# Side-chain changes at a nanobody interface with a FlgN family protein

The helical site on the FlgN family protein from *Spirochaeta thermophila* posed a problem of mixed chemistry. Aliphatic side chains lay among acidic and basic ones, so a binder had to cover nonpolar surface while accommodating charges of both signs.

Target sequence: MVVLAHIMERTLEQMVRVVDEMLDLQESLRNALFEREWVEVEEKVTALLEKSQALQMLEEDRTRVYAELLAELELPPDTPLRTALRYIDPPEAQGIEDVAGRLRERLFRVRGLGEVIARYAEASYAAVYACLRDLFPDRFLGGYGKDGRRSQSESSLLIDTRL

Starting nanobody (VHH) sequence: QVQLQESGGGLVQAGGSLRLSCAASGSVSGIWYSGWYRQAPGKQRELLASITDRGRTSYADSVKDRFTISRDNAKNTVYLQINSLKPEDTAVYYCNSYILSTSLSIGEYWGQGTQVTVSS

Structure prediction before any mutation:
């Protein structure tokens, strides 16, 4: 009981550390986009993808540890964390609850900043494309179609924030 | 790959002491928990002592005051000092650890065991 609760808390803490690193990288990426430092943009996107992969591995571990914890508590495997915490000794339960709250808050921040970055990147590409269309209007109308810059997509760097 | 290896067992006279070691090797980032167990023939494993990465220790009543668990993070090693040994302490001693790998994967590991035999 105490072991799996400790491992659960430590796993969540490691996830918070990775998400904090992602927030720092997102800020750097936003600045690089603003300054049009395209090499730095590529470097920051690559680093964010690596952190996203690490976070996904930790989420898989968190899920496995939580399932084992529920089994030891003799609770159904779909039991919400808030319900399960009622069956854990108060010091351990409080530790898990506190770090889970910190993780949820940081994940919302990563998601929000990711949306800001995506919209800024889309706007920057649109401006460049509009300049090209003004310089070469006949070629772009005939060969490229009117929506040639449609590939700006939602970020999928984040896991589900509903812990 | 992460591996655990116990060492330090052997034959010792009653009243003697041994220091058991549990070394984690390979892609280790940190040992979050370690426990020492023993198993005599035909009996279930019993937890003797545990230690977390925050320094919290726990001991079974049967070995309290005779056994001491400690860790050396620089060596990725956990120790069990076993003093005032009695013939009933004869068993295979196992190390169990929860370890964060360098790829940030958490796993539970067991060593192969080390035999402790206490003669009267």
């Amino acid at each position: 009981m105490v072991v799996l609760a400790h491992i659960m808390e430590r796993t969540l803490e490691q996830m918070v550390r990775v998400v904090d690193e992602m927030l720092d990288l997102q800020e750097s990426l936003r600045n690089a986009l603003f300054e049009r430092e395209w090499v730095e943009v590529e470097e920051k996107v690559t680093a964010l993808l690596e952190k996203s992969q690490a976070l996904q591995m930790l989420e898989e571990d968190r899920t496995r540890v939580y399932a084992e914890l529920l089994a030891e508590l003799e609770l159904p495997p779909d039991t919400p964390l808030r319900t399960a915490l009622r069956y854990i000794d108060p010091p351990e339960a409080q530790g898990i609850e506190d770090v889970a709250g910190r993780l949820r808050e940081r994940l919302f921040r990563v998601r929000g900043l990711g949306e800001v970055i995506a919209r800024y990147a889309e706007a920057s590409y649109a401006a460049v494309y509009a300049c090209l269309r003004d310089l070469f209007p006949d070629r772009f109308l005939g060969g490229y179609g009117k929506d040639g810059r449609r590939s700006q997509s939602e970020s999928s760097l984040l896991i589900d924030t509903r812990l | 790959q992460v591996q655990l290896q116990e060492s330090g067992g052997g034959l010792v006279q009653a009243g003697g002491s041994l220091r058991l070691s549990c070394a984690a090797s390979g892609s280790v980032s940190g040992i979050w928990y370690s426990g020492w167990y023993r198993q005599a023939p035909g009996k279930q494993r019993e937890l003797l002592a545990s230690i977390t990465d925050r320094g919290r220790t726990s001991y079974a009543d049967s070995v309290k005051d005779r056994f001491t668990i400690s860790r050396d993070n620089a060596k990725n090693t956990v120790y069990l000092q076993i003093n005032s040994l009695k013939p009933e302490d004869t068993a295979v001693y196992y190390c169990n650890s929860y370890i964060l790998s360098t790829s940030l994967s958490i796993g539970e590991y067991w060593g192969q065991g080390t035999q402790v035999t206490v003669s009267s």

All structures and binding effects described here came from computational prediction, not laboratory measurement. Each trial was compared with the parent, the best design up to that point. Residues are numbered sequentially along each chain, not by an antibody scheme.

## 1. T52G

The CDR2 change T52G produced a large predicted loss and was dropped. In the parent, Thr52 rested against target His6, whereas the variant could not be placed reliably on the target. Glycine has no side chain to make this contact and may also have loosened the loop.

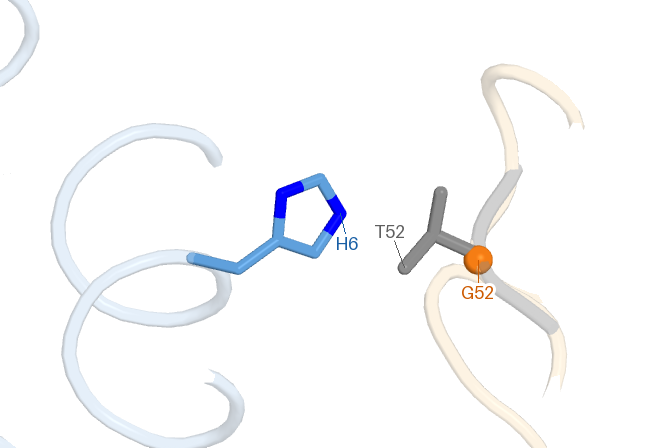
T52G beside target His6, with the old side chain in gray, the new residue in orange and target residues in blue. These views use one predicted model apiece and draw its polar contacts as dashes; only those that persist from model to model count as bonds in the text.

## 2. D53E

With D53E in CDR2, the design ranked far worse than the parent. Binder Asp53 had hydrogen-bonded to target His6 and met target Arg10 through packing and a salt bridge. The variant had no dependable binding mode. Glutamate kept the charge but added a methylene, suggesting that the placement of the carboxylate mattered.

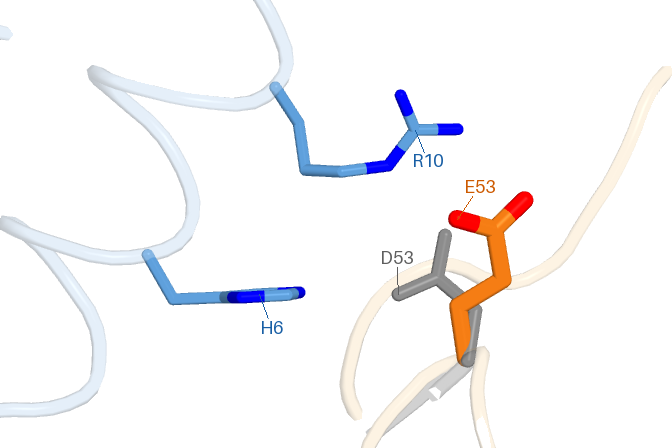
D53E overlaid on the parent's pose, with target His6 and Arg10.

## 3. Y98D

Predicted binding was far weaker after Y98D in CDR3, and the parent was retained. Binder Tyr98 had covered target Val3, Leu4 and Ile7. No trustworthy complex emerged with aspartate, whose short, negatively charged side chain probably suited these surroundings poorly.

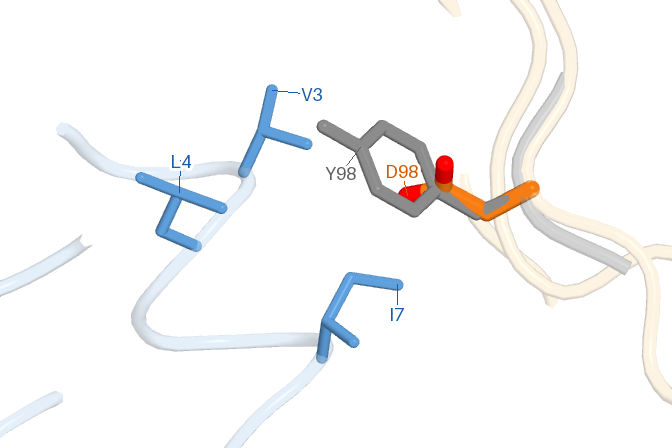
Y98D overlaid on the parent's pose, with target Val3, Leu4 and Ile7.

## 4. W32D

In CDR1, W32D was predicted to be very harmful and was discarded. Binder Trp32 had lain across target Ile7, Arg10 and Thr11, with a backbone hydrogen bond to His6. The variant's position on the target was uncertain. Aspartate could in principle keep a backbone bond, so the likelier causes were the missing indole surface and the cost of burying a charge.

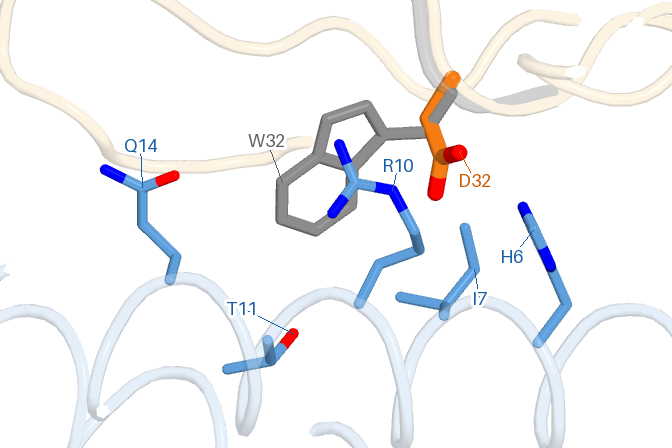
W32D overlaid on the parent's pose, with target His6, Ile7, Arg10, Thr11 and Gln14.

## 5. I106F

The CDR3 variant I106F was expected to be a much weaker binder than the parent. Binder Ile106 had made backbone hydrogen bonds to target Asp61 and Arg64 while pressing against Asp61. Phenylalanine gave no reliable complex, perhaps because its ring was too bulky to let the backbone approach the helix.

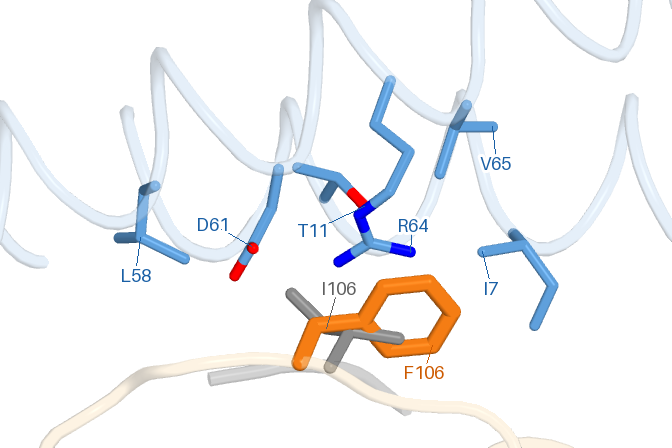
I106F among target Ile7, Thr11, Leu58, Asp61, Arg64 and Val65.

## 6. I106V

At the same position, I106V gave a predicted gain and became the parent. Valine preserved the backbone hydrogen bonds to target Asp61 and Arg64, as well as the packing against Asp61, so the contacts did not explain the gain. Together with the phenylalanine result, it suggested a tight space suited to a compact, β-branched residue.

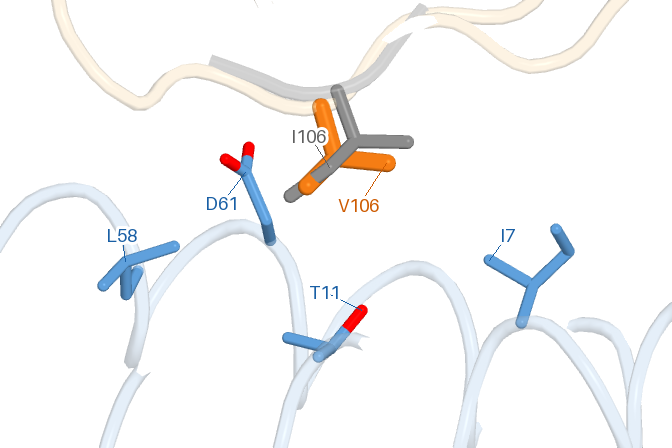
I106V among target Ile7, Thr11, Leu58 and Asp61.

## 7. Y33K

The CDR1 change Y33K ranked far worse and was not kept. Binder Tyr33 had leaned on target Val3, but with lysine the nanobody found no well-defined position. A flexible, charged chain was probably a poor substitute for an aromatic ring against this nonpolar residue.

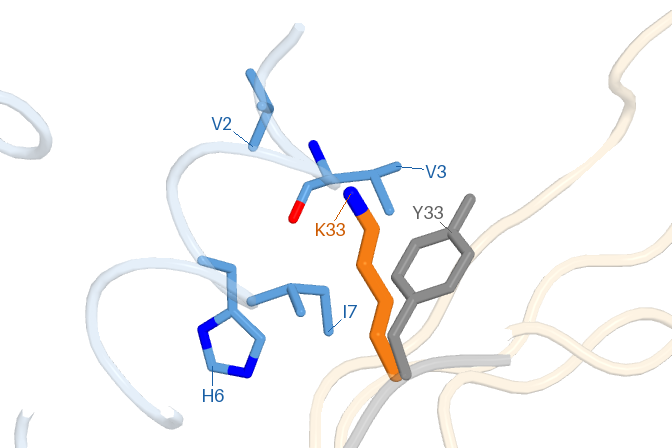
Y33K overlaid on the parent's pose, with target Val2, Val3, His6 and Ile7.

## 8. S105N

S105N in CDR3 brought a large predicted loss, leaving the parent in place. Binder Ser105 had only grazed target Met57 and Asp61, yet the variant could not be positioned with confidence. Such light contacts did not account for the loss, although asparagine may have disturbed the local loop shape.

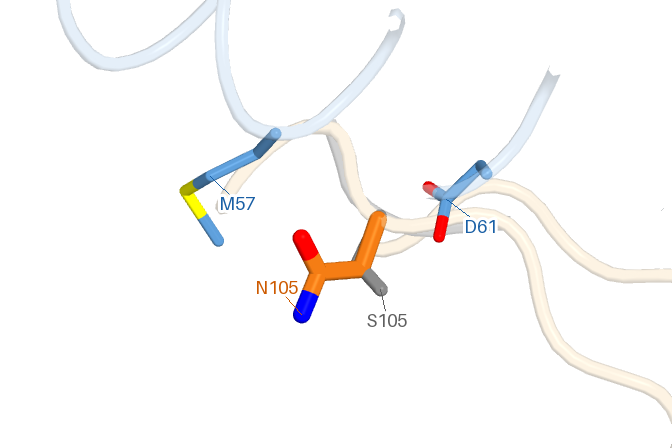
S105N beside target Met57 and Asp61.

## 9. D53Q

After D53Q in CDR2, predicted binding was much weaker than the parent's. Binder Asp53 had supplied a hydrogen bond to target His6 and a salt bridge to Arg10, and no credible complex was obtained with the longer, neutral glutamine. Since glutamate also fared badly, the position appeared to need aspartate's short reach, probably along with its charge.

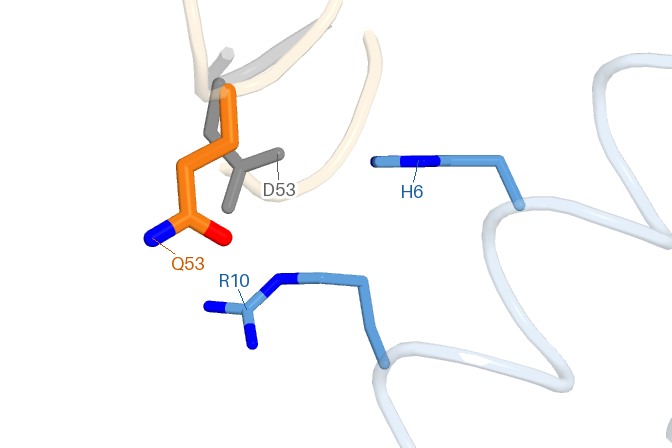
D53Q overlaid on the parent's pose, with target His6 and Arg10.

## 10. G30S

The CDR1 change G30S ranked better and was carried forward with I106V. Binder Gly30 had made no consistent contact, while serine brushed target Arg10. This marginal contact was an incomplete explanation, and serine may also have restrained the loop leading to binder Trp32.

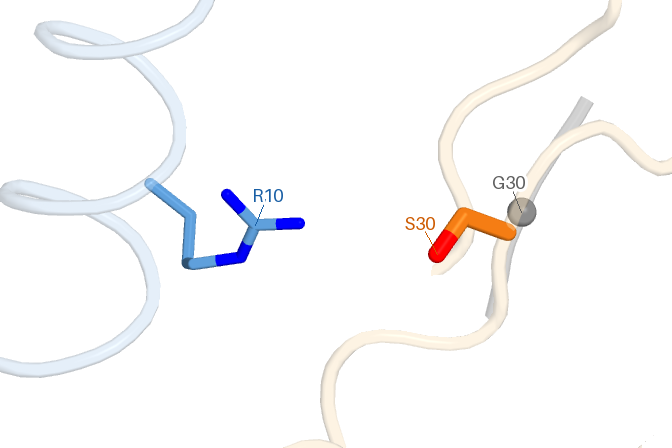
G30S beside target Arg10.

## 11. T52S

T52S in CDR2 was predicted to be very harmful and was set aside. The parent's Thr52 sat against target His6, whereas the variant had no settled binding mode. Serine retained the hydroxyl, so this result and the glycine result pointed to threonine's methyl group, either for packing or for shaping the loop.

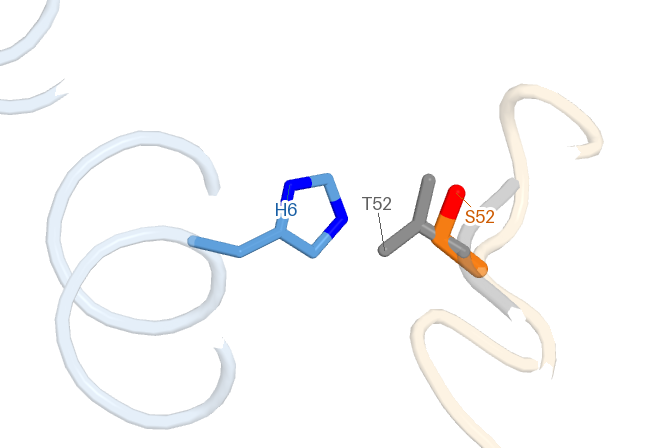
T52S beside target His6.

## 12. L104D

With L104D in CDR3, the nanobody was expected to be a weaker binder, and the parent stood. Binder Leu104 had lightly touched target Gln14, Val18, Leu58 and Asp61. Aspartate hydrogen-bonded to Gln14 and packed against Leu58, but elsewhere binder Arg56 lost its salt bridge to target Glu92. That loss, or the cost of placing a carboxylate against leucine, may have outweighed the new bond.

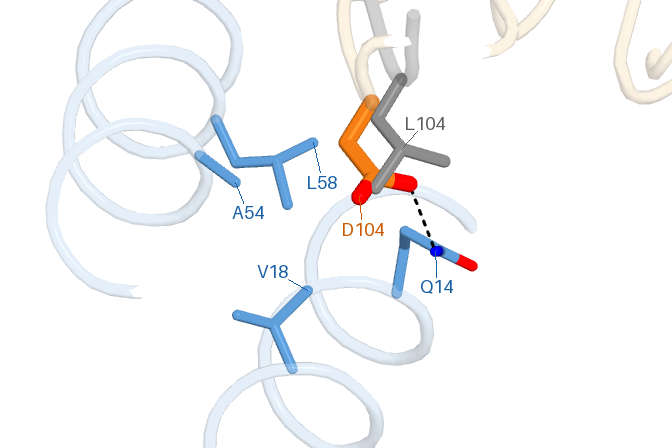
L104D among target Gln14, Val18, Ala54 and Leu58.

## 13. Y98R

Predicted binding was far stronger after Y98R in CDR3, and this variant became the parent. Where tyrosine had covered target Val3, Leu4 and Ile7, arginine kept only Ile7 and added a salt bridge to target Glu68. The ion pair apparently outweighed both the reduced packing and the nearby positive charge of target Arg64. Repulsion from Glu68 might likewise have contributed to the earlier result with aspartate.

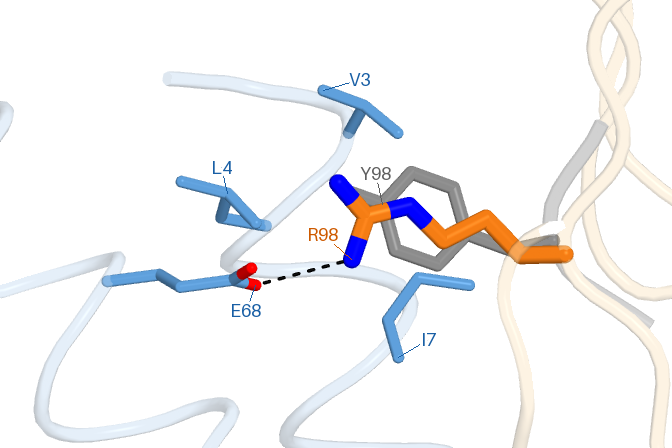
Y98R among target Val3, Leu4, Ile7 and Glu68.

## 14. S105T

The CDR3 change S105T ranked about level with the parent and was not adopted. Like serine, threonine skimmed target Met57 and Asp61, and it also just reached Arg64. Elsewhere, binder Asp53 gained packing against target Arg10, and binder Leu104 against target Ala54 and Leu58, without a net predicted benefit. Threonine may have been tolerated better than asparagine because it kept a hydroxyl close to the backbone.

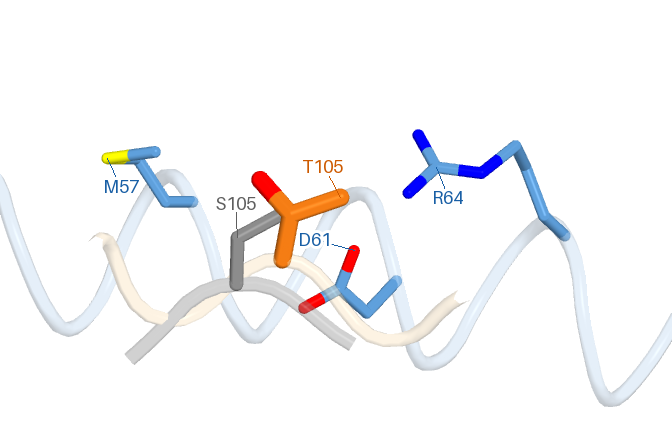
S105T beside target Met57, Asp61 and Arg64.

## 15. E108N

E108N in CDR3 left predicted binding essentially unchanged, so the parent was kept. Binder Glu108 had sat near the like-charged target Glu68, whereas asparagine made no lasting contact with the target. The repulsion was presumably mild, or its removal was offset by another effect.

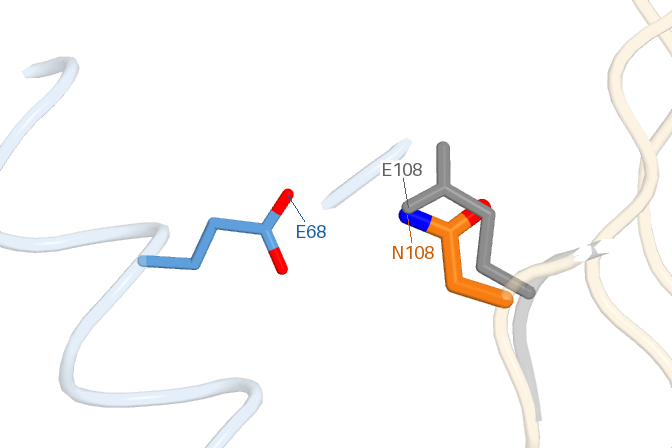
E108N beside target Glu68.

## The final design

The best design carried G30S/Y98R/I106V. It ranked far better than the starting nanobody, and its interface was predicted with confidence.

Final sequence: QVQLQESGGGLVQAGGSLRLSCAASGSVSSIWYSGWYRQAPGKQRELLASITDRGRTSYADSVKDRFTISRDNAKNTVYLQINSLKPEDTAVYYCNSRILSTSLSVGEYWGQGTQVTVSS

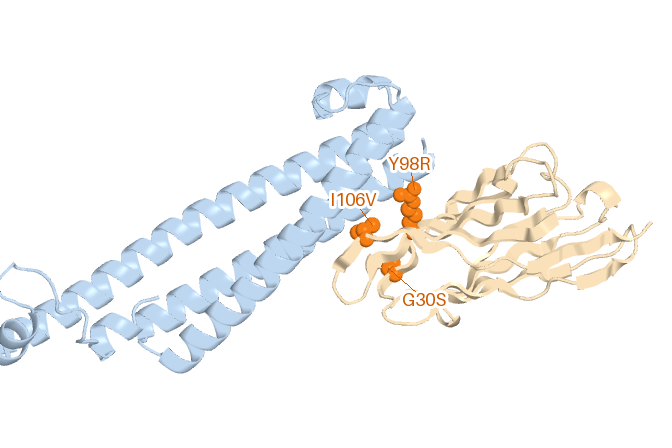
The final complex, with the target in pale blue, the binder in pale orange and the G30S/Y98R/I106V side chains as orange spheres.

## What this target wants from a binder

In CDR1, the predictions favored aromatic residues: Trp32 across target Ile7, Arg10, Thr11 and Gln14, and Tyr33 against target Val3. Serine was preferred to glycine at position 30. In CDR2, they favored Thr52 against target His6 and the short carboxylate of Asp53 engaging target His6 and Arg10. Binder Arg54 paired with target Glu9 and Glu13, and binder Arg56 with target Glu92, although neither was varied.

In CDR3, the predictions favored a long, positive side chain at 98 that reached target Glu68 while still touching Ile7. They also favored compact valine at 106, where backbone hydrogen bonds engaged target Asp61 and Arg64. Position 105 accepted serine or threonine, and 108 accepted glutamate or asparagine.

The predictions argued against aspartate at 32, 98 or 104, lysine at 33, asparagine at 105 and phenylalanine at 106. They also disfavored trimming Thr52 or lengthening Asp53, where a difference of a single carbon brought a large predicted loss.